Variants of a minibinder against a flavin reductase

The starting design is an 89-residue minibinder that lays its third and fourth helices against a mostly helical surface of a flavin reductase from Micromonosporaceae. The target sequence may cover just one domain of that protein. All structures and binding changes here are computed predictions, not observations.

Target: MTTHAPVLPVWRCGGCDAPWPCRTRQRELRAEFDEAPTCLALYMGAQLVRASEDLTSVPAGVLHQRFLGWLR

Starting design: MSKREAERITKKYAESEGEISKDEALELKDAMVAFLDGKIAEAPDSDHMFKRAARAFKDLILRLFAKGIPSSSRARIVANAVLVIAAKQ

Predicted starting complex, target first:
């Protein structure tokens, strides 16, 4: 079982080494939060806030798109 | 503060440019908390997953601002995340 959790503080996927959330993780999260899109947005929003503390050199718009842009 | 006004204030800071002063950051924090509290109050009592997630996000925001005034960039990141949540409902 491959875990697609972020490796902190770099925020790369521990399973596939893509920037987190990787495509696999996005698919997992969509399935886990099926019929609960607001809860998914809340979960990803929390991750974005945490990531902004670690990825201080990444522009805000880039981080926003990375964490929240794939949510429809 | 009403949910509608809280959303308006949150959007004001999410879309603004330049430095966010200490007083403005506190206004933004209060607006985001009020908005999330309103969403929690609107949700059906049976929507346990949403209420738990929303309270957790609120606590994270409170913790962020308790550490000190976040940079204007980080404050806008958080404000935009709140607005994405609003758009899902």
């Amino acid at each position: 079982m491959t875990t697609h959790a972020p490796v902190l503080p770099v925020w790369r996927c521990g399973g596939c080494d893509a920037p987190w959330p990787c495509r696999t993780r996005q698919r997992e999260l969509r399935a886990e939060f099926d019929e609960a899109p607001t809860c998914l947005a809340l979960y990803m929003g929390a991750q974005l806030v945490r990531a902004s503390e670690d990825l201080t050199s990444v522009p805000a718009g880039v981080l926003h798109q990375r964490f929240l842009g794939w949510l429809r | 503060m009403s949910k509608r006004e809280a959303e308006r204030i949150t959007k004001k800071y999410a879309e603004s440019e330049g430095e966010i002063s200490k007083d403005e950051a506190l206004e933004l924090k209060d607006a985001m908390v009020a908005f999330l509290d309103g969403k929690i109050a609107e949700a059906p009592d049976s929507d346990h997953m949403f209420k738990r997630a929303a309270r957790a996000f609120k606590d994270l925001i409170l913790r962020l601002f308790a550490k000190g005034i976040p940079s204007s960039s980080r404050a806008r990141i958080v404000a935009n995340a709140v607005l994405v949540i609003a758009a899902k409902q």

On binder helix 3, Met49 lies against target Phe33 and Cys39, while the binder's Phe50, Ala53, Ala54 and Phe57 gather around target Leu42. Further along, binder Leu60 meets target Ala46, Val49 and Arg50, and binder Lys67 forms a salt bridge with target Glu53.

On helix 4, binder Arg74 hydrogen-bonds to target Ser52, and the binder's Ile77, Val78, Val84 and Ile85 cover a nonpolar surface made of target Ala41, Leu42, Leu48, Val49, Ala60 and Leu68. The binder ends with Lys88 and Gln89 beside target Thr38. Each design below is a swap made in the reference, meaning the best design so far, and is compared with it.

Design 1. Per the model, Q89Y probably impairs recognition of the target. Binder Gln89, the last residue of the chain, rests against target Thr38. With tyrosine there, the model cannot place the binder reliably, so there are no new contacts to interpret. A rigid aromatic ring may fit this edge less easily than a flexible amide. The starting design remains the reference.

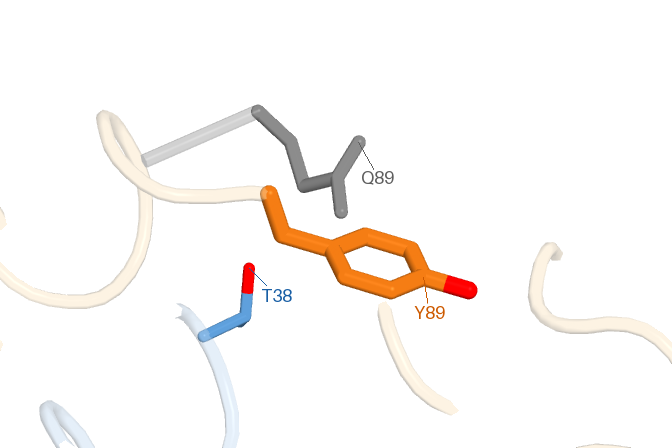
Q89Y beside target Thr38, with the old side chain in gray, the new one in orange and the target in blue. The close-ups each come from a single predicted structure, whose polar contacts are dashed; the text follows the consensus of the predictions, so the two can differ.

Design 2. L60I, on helix 3, has little predicted consequence for complex formation. Binder Leu60 touches target Ala46, Val49 and Arg50; isoleucine keeps Ala46 and Val49 but lets go of Arg50. The two side chains have the same size and differ in branching, and the tie suggests that leaning on Arg50 is worth little. The swap is not carried forward.

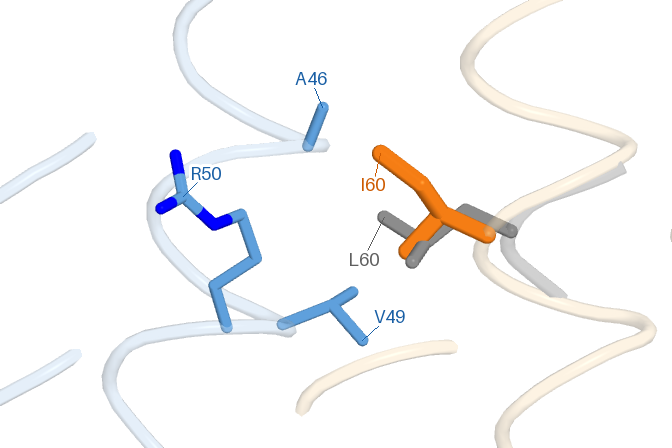
L60I with target Ala46, Val49 and Arg50.

Design 3. I77L, on helix 4, is predicted to be favorable for binding. Binder Ile77 sits against target Leu48 and Ala60, and leucine holds both while also reaching target His64. Leucine branches one carbon further from the backbone, which probably puts its bulk deeper into this largely nonpolar patch. It also tends to suit a helix better. This design becomes the reference.

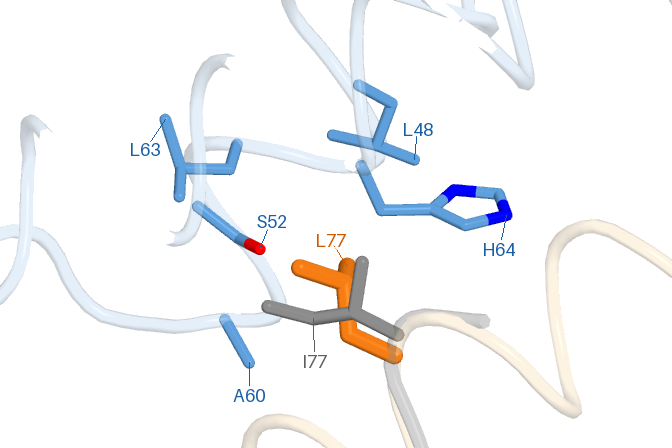
I77L among target Leu48, Ser52, Ala60, Leu63 and His64.

Design 4. In this model, Q89Y, now made alongside Leu77, appears to leave the binder much worse at binding the target. In the reference, binder Gln89 only grazes target Thr38, and the tyrosine variant again yields no trustworthy arrangement of the complex. Losing so faint a contact hardly explains the drop, so the ring itself may be the difficulty. Gln89 stays.

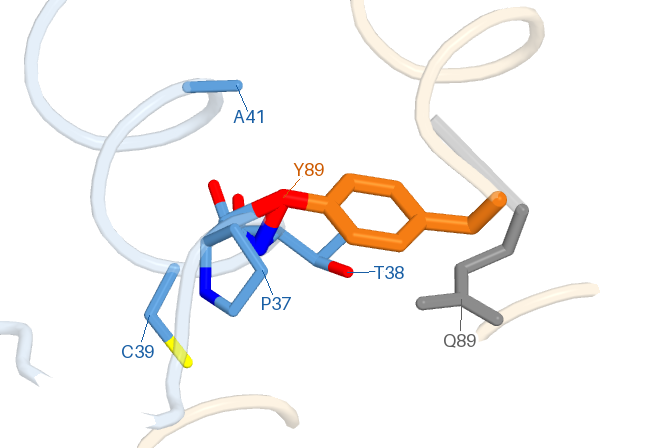
Q89Y near target Pro37, Thr38, Cys39 and Ala41.

Design 5. Engineered into the reference, S73Y is expected to loosen binding. Binder Ser73, on helix 4, scarcely reaches target Ala60. Tyrosine lies against target Pro59 and Ala60 and hydrogen-bonds to the backbone of target Val58, but binder Leu77 loses its contact with target His64. The added contacts may come at the price of a poorer fit one helical turn away. The reference is unchanged.

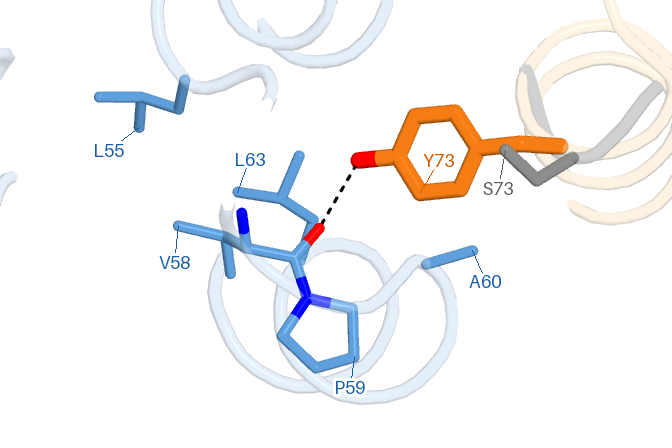
S73Y with target Leu55, Val58, Pro59, Ala60 and Leu63.

Design 6. In mutant S73V, predicted target binding is diminished. Valine, like serine, only brushes target Ala60, so the contacts do not account for the loss. Both replacements tried here are larger and less polar than serine, which suggests that this spot on the rim prefers a small polar group. The binder keeps Ser73.

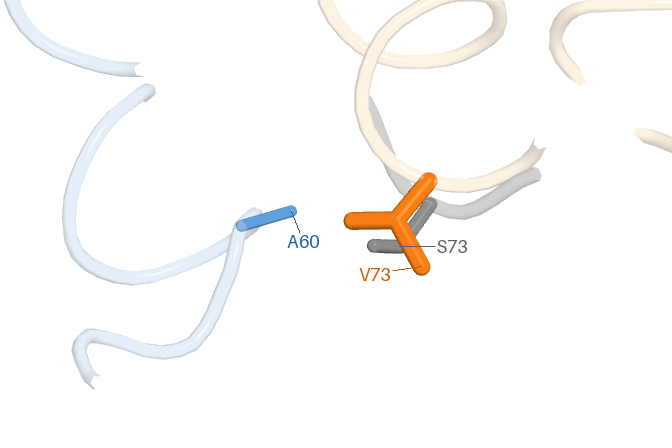
S73V opposite target Ala60.

Design 7. Per the model, L36G probably impairs recognition of the target severely. Binder Leu36 belongs to helix 2 and makes only glancing contact with target Leu42, yet the glycine variant cannot be placed with confidence. Leucine probably helps support the binder's own helical bundle. Glycine would remove that packing and make the helix more flexible. Leu36 is retained.

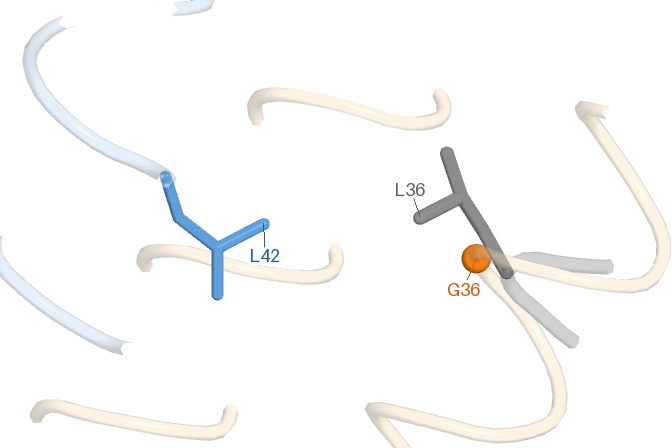
L36G and target Leu42.

Design 8. A54F is computed to bring a large loss in complex formation. Binder Ala54, on helix 3, sets its methyl group against target Leu42, and no dependable binding geometry emerges with phenylalanine. The binder's Phe50 and Phe57 already flank that leucine, so another ring probably has no room and holds the helices apart. The swap is dropped.

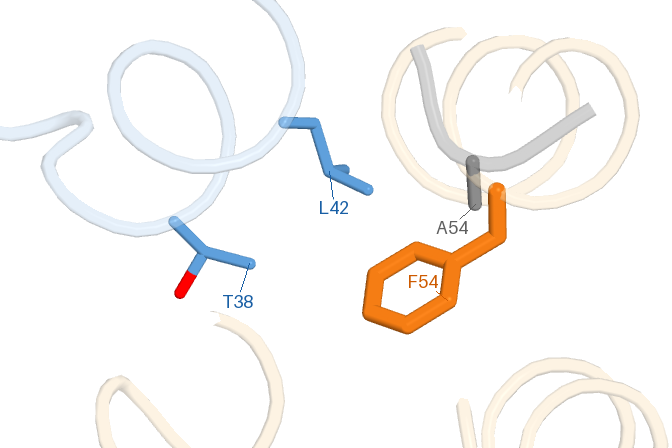
A54F next to target Thr38 and Leu42.

Design 9. F57G is predicted to be strongly unfavorable for binding. The ring of binder Phe57 spans target Leu42, Gly45 and Ala46, where the small glycine and alanine leave room for a broad side chain to lie close to the target helix. Without it, the model finds no convincing placement. The swap likely both empties the middle of the interface and weakens helix 3. Phe57 stays.

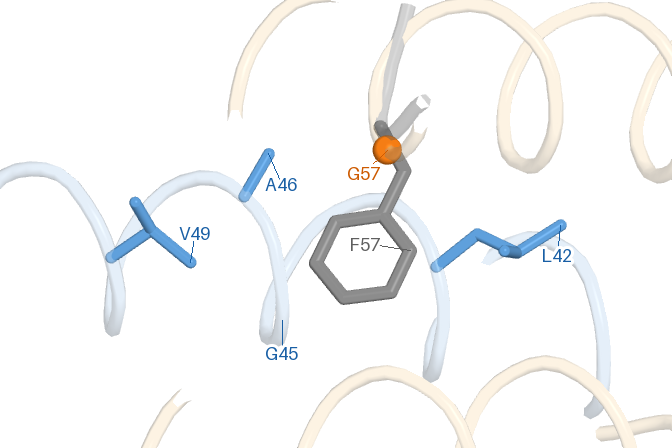
F57G, with the variant superimposed on the earlier design's pose, by target Leu42, Gly45, Ala46 and Val49.

Design 10. In this model, V78Y appears to leave the binder worse at binding the target. Both valine and tyrosine at this helix 4 position contact target Val49. Elsewhere, binder Leu60 picks up target Val49, but binder Leu77 parts from target His64 and binder Lys88 from target Ala41. The larger side chain seems to disturb how helix 4 sits along its length. The reference keeps Val78.

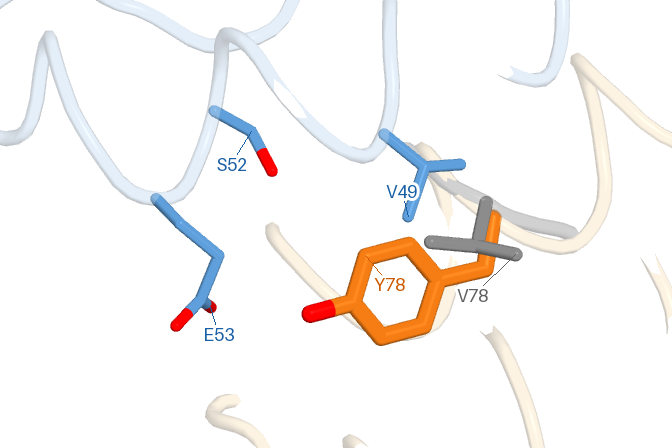
V78Y with target Val49, Ser52 and Glu53.

Design 11. Introduced into the reference, L60A tightens modelled binding by a wide margin. Binder Leu60 touches target Ala46 and Arg50 in the reference, whereas alanine touches target Ala46 and Val49. The binder's Phe57 and Leu64 now also reach target Val49, and binder Lys67 settles against target Glu53, although binder Arg74 gives up a hydrogen bond to the backbone of target Ser52. Isoleucine had the same direct partners as alanine without any gain, so the likely cause is reduced bulk, which lets helix 3 sit closer. This design, carrying I77L+L60A, becomes the reference.

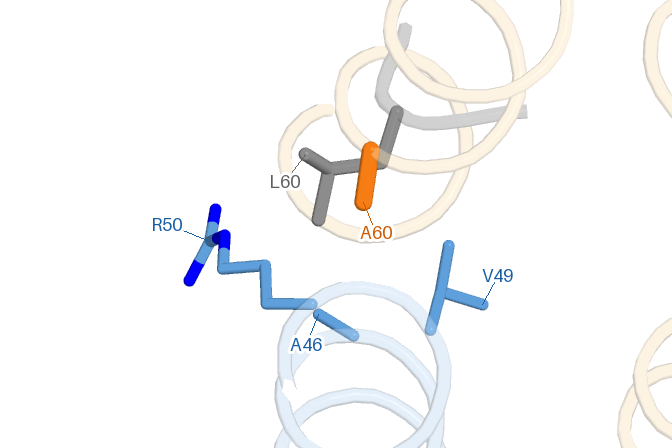
L60A facing target Ala46, Val49 and Arg50.

Design 12. For mutant I61W, computed target binding is greatly diminished. Neither isoleucine nor tryptophan at this helix 3 position does more than skim target Val49. The changes appear further off, where binder Ala54 loses target Leu42 and binder Lys88 loses target Thr38. The bulky indole may crowd the binder's own helices and distort the face they present. Ile61 is kept.

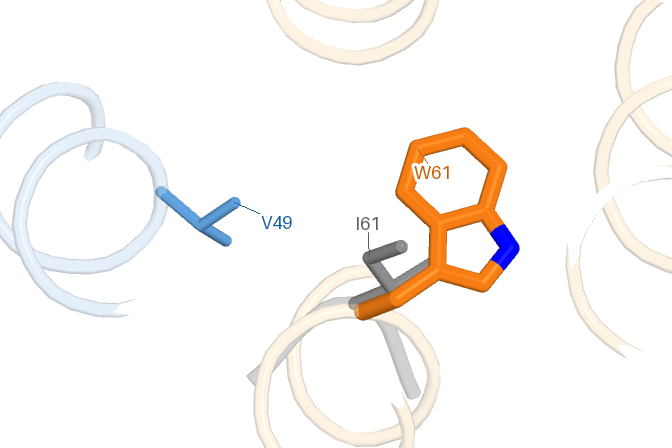
I61W near target Val49.

Design 13. Per the model, L77A probably weakens recognition of the target. In the current reference, binder Leu77 nestles among target Leu48, Ala60, Leu63 and His64, and alanine reaches only Ala60. Together with the isoleucine comparison, this suggests that the patch rewards a nonpolar side chain with enough reach to fill it. Leu77 stays.

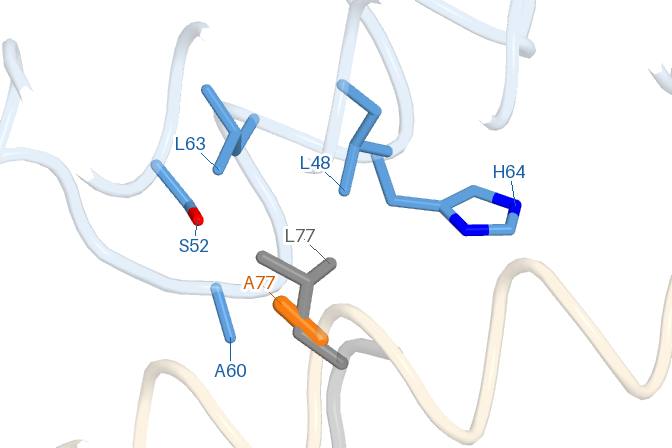
L77A among target Leu48, Ser52, Ala60, Leu63 and His64.

Design 14. For A53E, on helix 3, the predicted consequence for complex formation is a gain. Binder Ala53 touches only target Leu42, while glutamate also extends to target Phe33 and Tyr43. No salt bridge appears for the new residue. Its methylene groups can lie along nonpolar surface with the carboxylate toward water, so either length or polarity could be helping. This design, carrying I77L+L60A+A53E, becomes the reference.

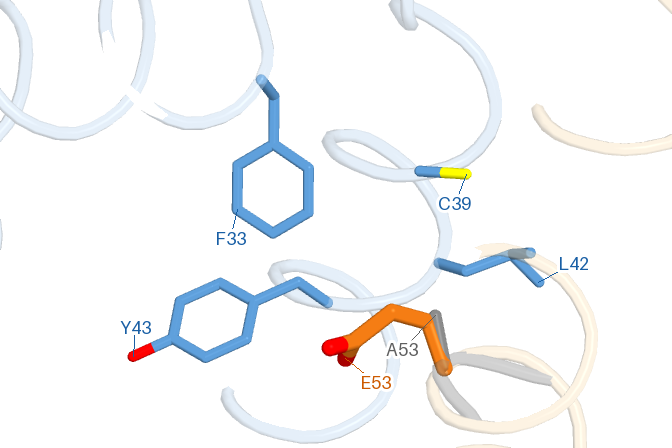
A53E with target Phe33, Cys39, Leu42 and Tyr43.

Design 15. E53N is predicted to be about neutral for binding. Asparagine keeps the contact with target Leu42 but not those that binder Glu53 makes with target Phe33 and Tyr43. Neither those aromatic contacts nor the negative charge therefore seems essential. A polar side chain larger than alanine may be enough, though the contacts do not show why. The reference keeps glutamate.

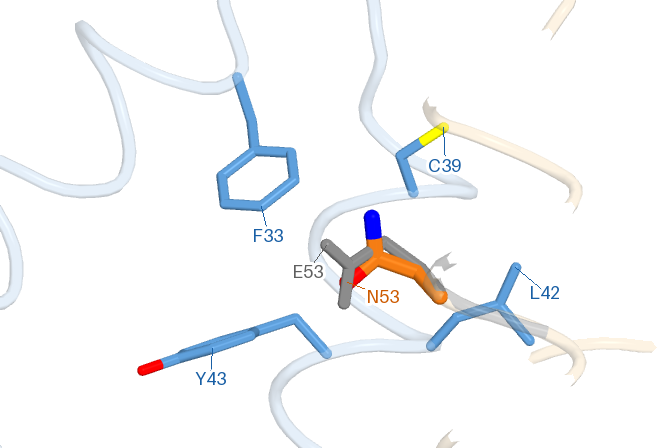
E53N with target Phe33, Cys39, Leu42 and Tyr43.

Design 16. In this model, F57I appears to leave the binder less able to bind the target. Binder Phe57 covers target Leu42, Gly45, Ala46 and Val49, and isoleucine retains only Gly45 and Ala46. Along helix 3, the binder's Ala54, Ala60 and Lys67 lose their packing against target Leu42, Ala46 and Glu53, respectively. A new contact between binder Ile85 and target Thr38 does not compensate. Being hydrophobic is apparently not enough here, and the breadth of the ring probably matters. Phe57 is retained.

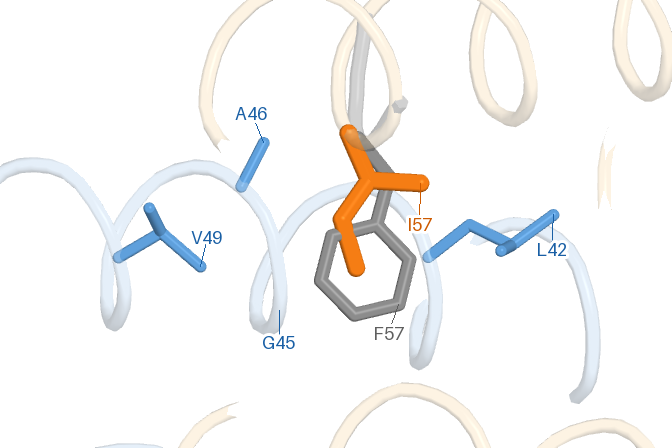
F57I over target Leu42, Gly45, Ala46 and Val49.

Design 17. Built into the reference, I85V is expected to leave binding about the same. Binder Ile85, late in helix 4, rests on target Ala41 and Leu42, and valine reaches both as well. The extra carbon of isoleucine seems to add little. The reference is unchanged.

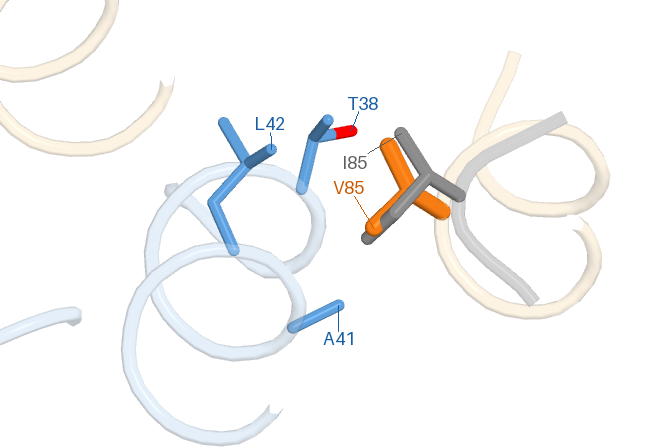
I85V beside target Thr38, Ala41 and Leu42.

The best design overall is design 14, which differs from the start by I77L+L60A+A53E. It is predicted to bind far better than the starting design, and its interface is modelled with confidence.

Final design: MSKREAERITKKYAESEGEISKDEALELKDAMVAFLDGKIAEAPDSDHMFKREARAFKDAILRLFAKGIPSSSRARLVANAVLVIAAKQ

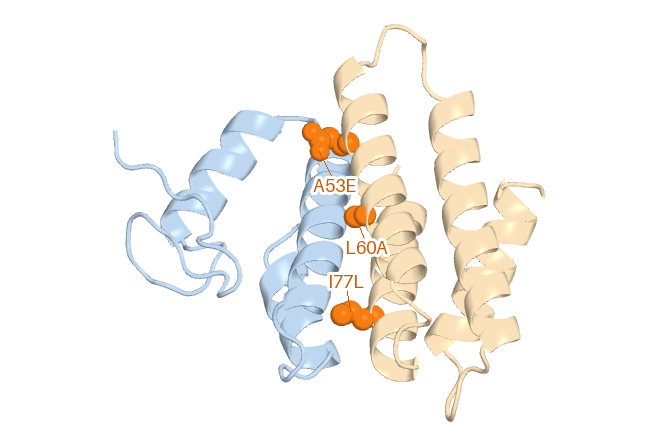
The whole final complex, with the target in pale blue, the binder in pale orange and the side chains changed by I77L+L60A+A53E as orange spheres.

The predictions favor a binder that fits closely over the nonpolar stripe formed by target Leu42, Gly45, Ala46 and Val49. On binder helix 3, that means a broad aromatic ring at position 57, with small residues on either side at 54 and 60. Binder position 53 does better with glutamate than with alanine, and asparagine serves about as well as glutamate. On helix 4, the predictions favor leucine at 77 to fill the patch around target Leu48 and His64, a compact valine at 78, serine at 73, and either isoleucine or valine at 85.

Other contacts in the final model are not tested by any swap. The binder's Met49 and Phe50 cover the region around target Cys39, binder Leu64 lies on target Val49 and Glu53, and binder Lys88 lies on target Thr38 and Ala41. Binder Lys67 pairs with target Glu53, and binder Arg74 hydrogen-bonds to the backbone of target Leu55, Thr56 and Val58. Binder Arg63 sits near target Arg50, a possible source of repulsion.

The predictions disfavor large aromatic side chains at binder positions 54, 61, 73, 78 and 89, as well as valine at 73. They also argue against cutting back the binder's Phe57, Leu77 or the probably structural Leu36. Across these designs, a side chain that lets its neighbors settle against the target appears to be worth more than one that adds contacts of its own at their expense.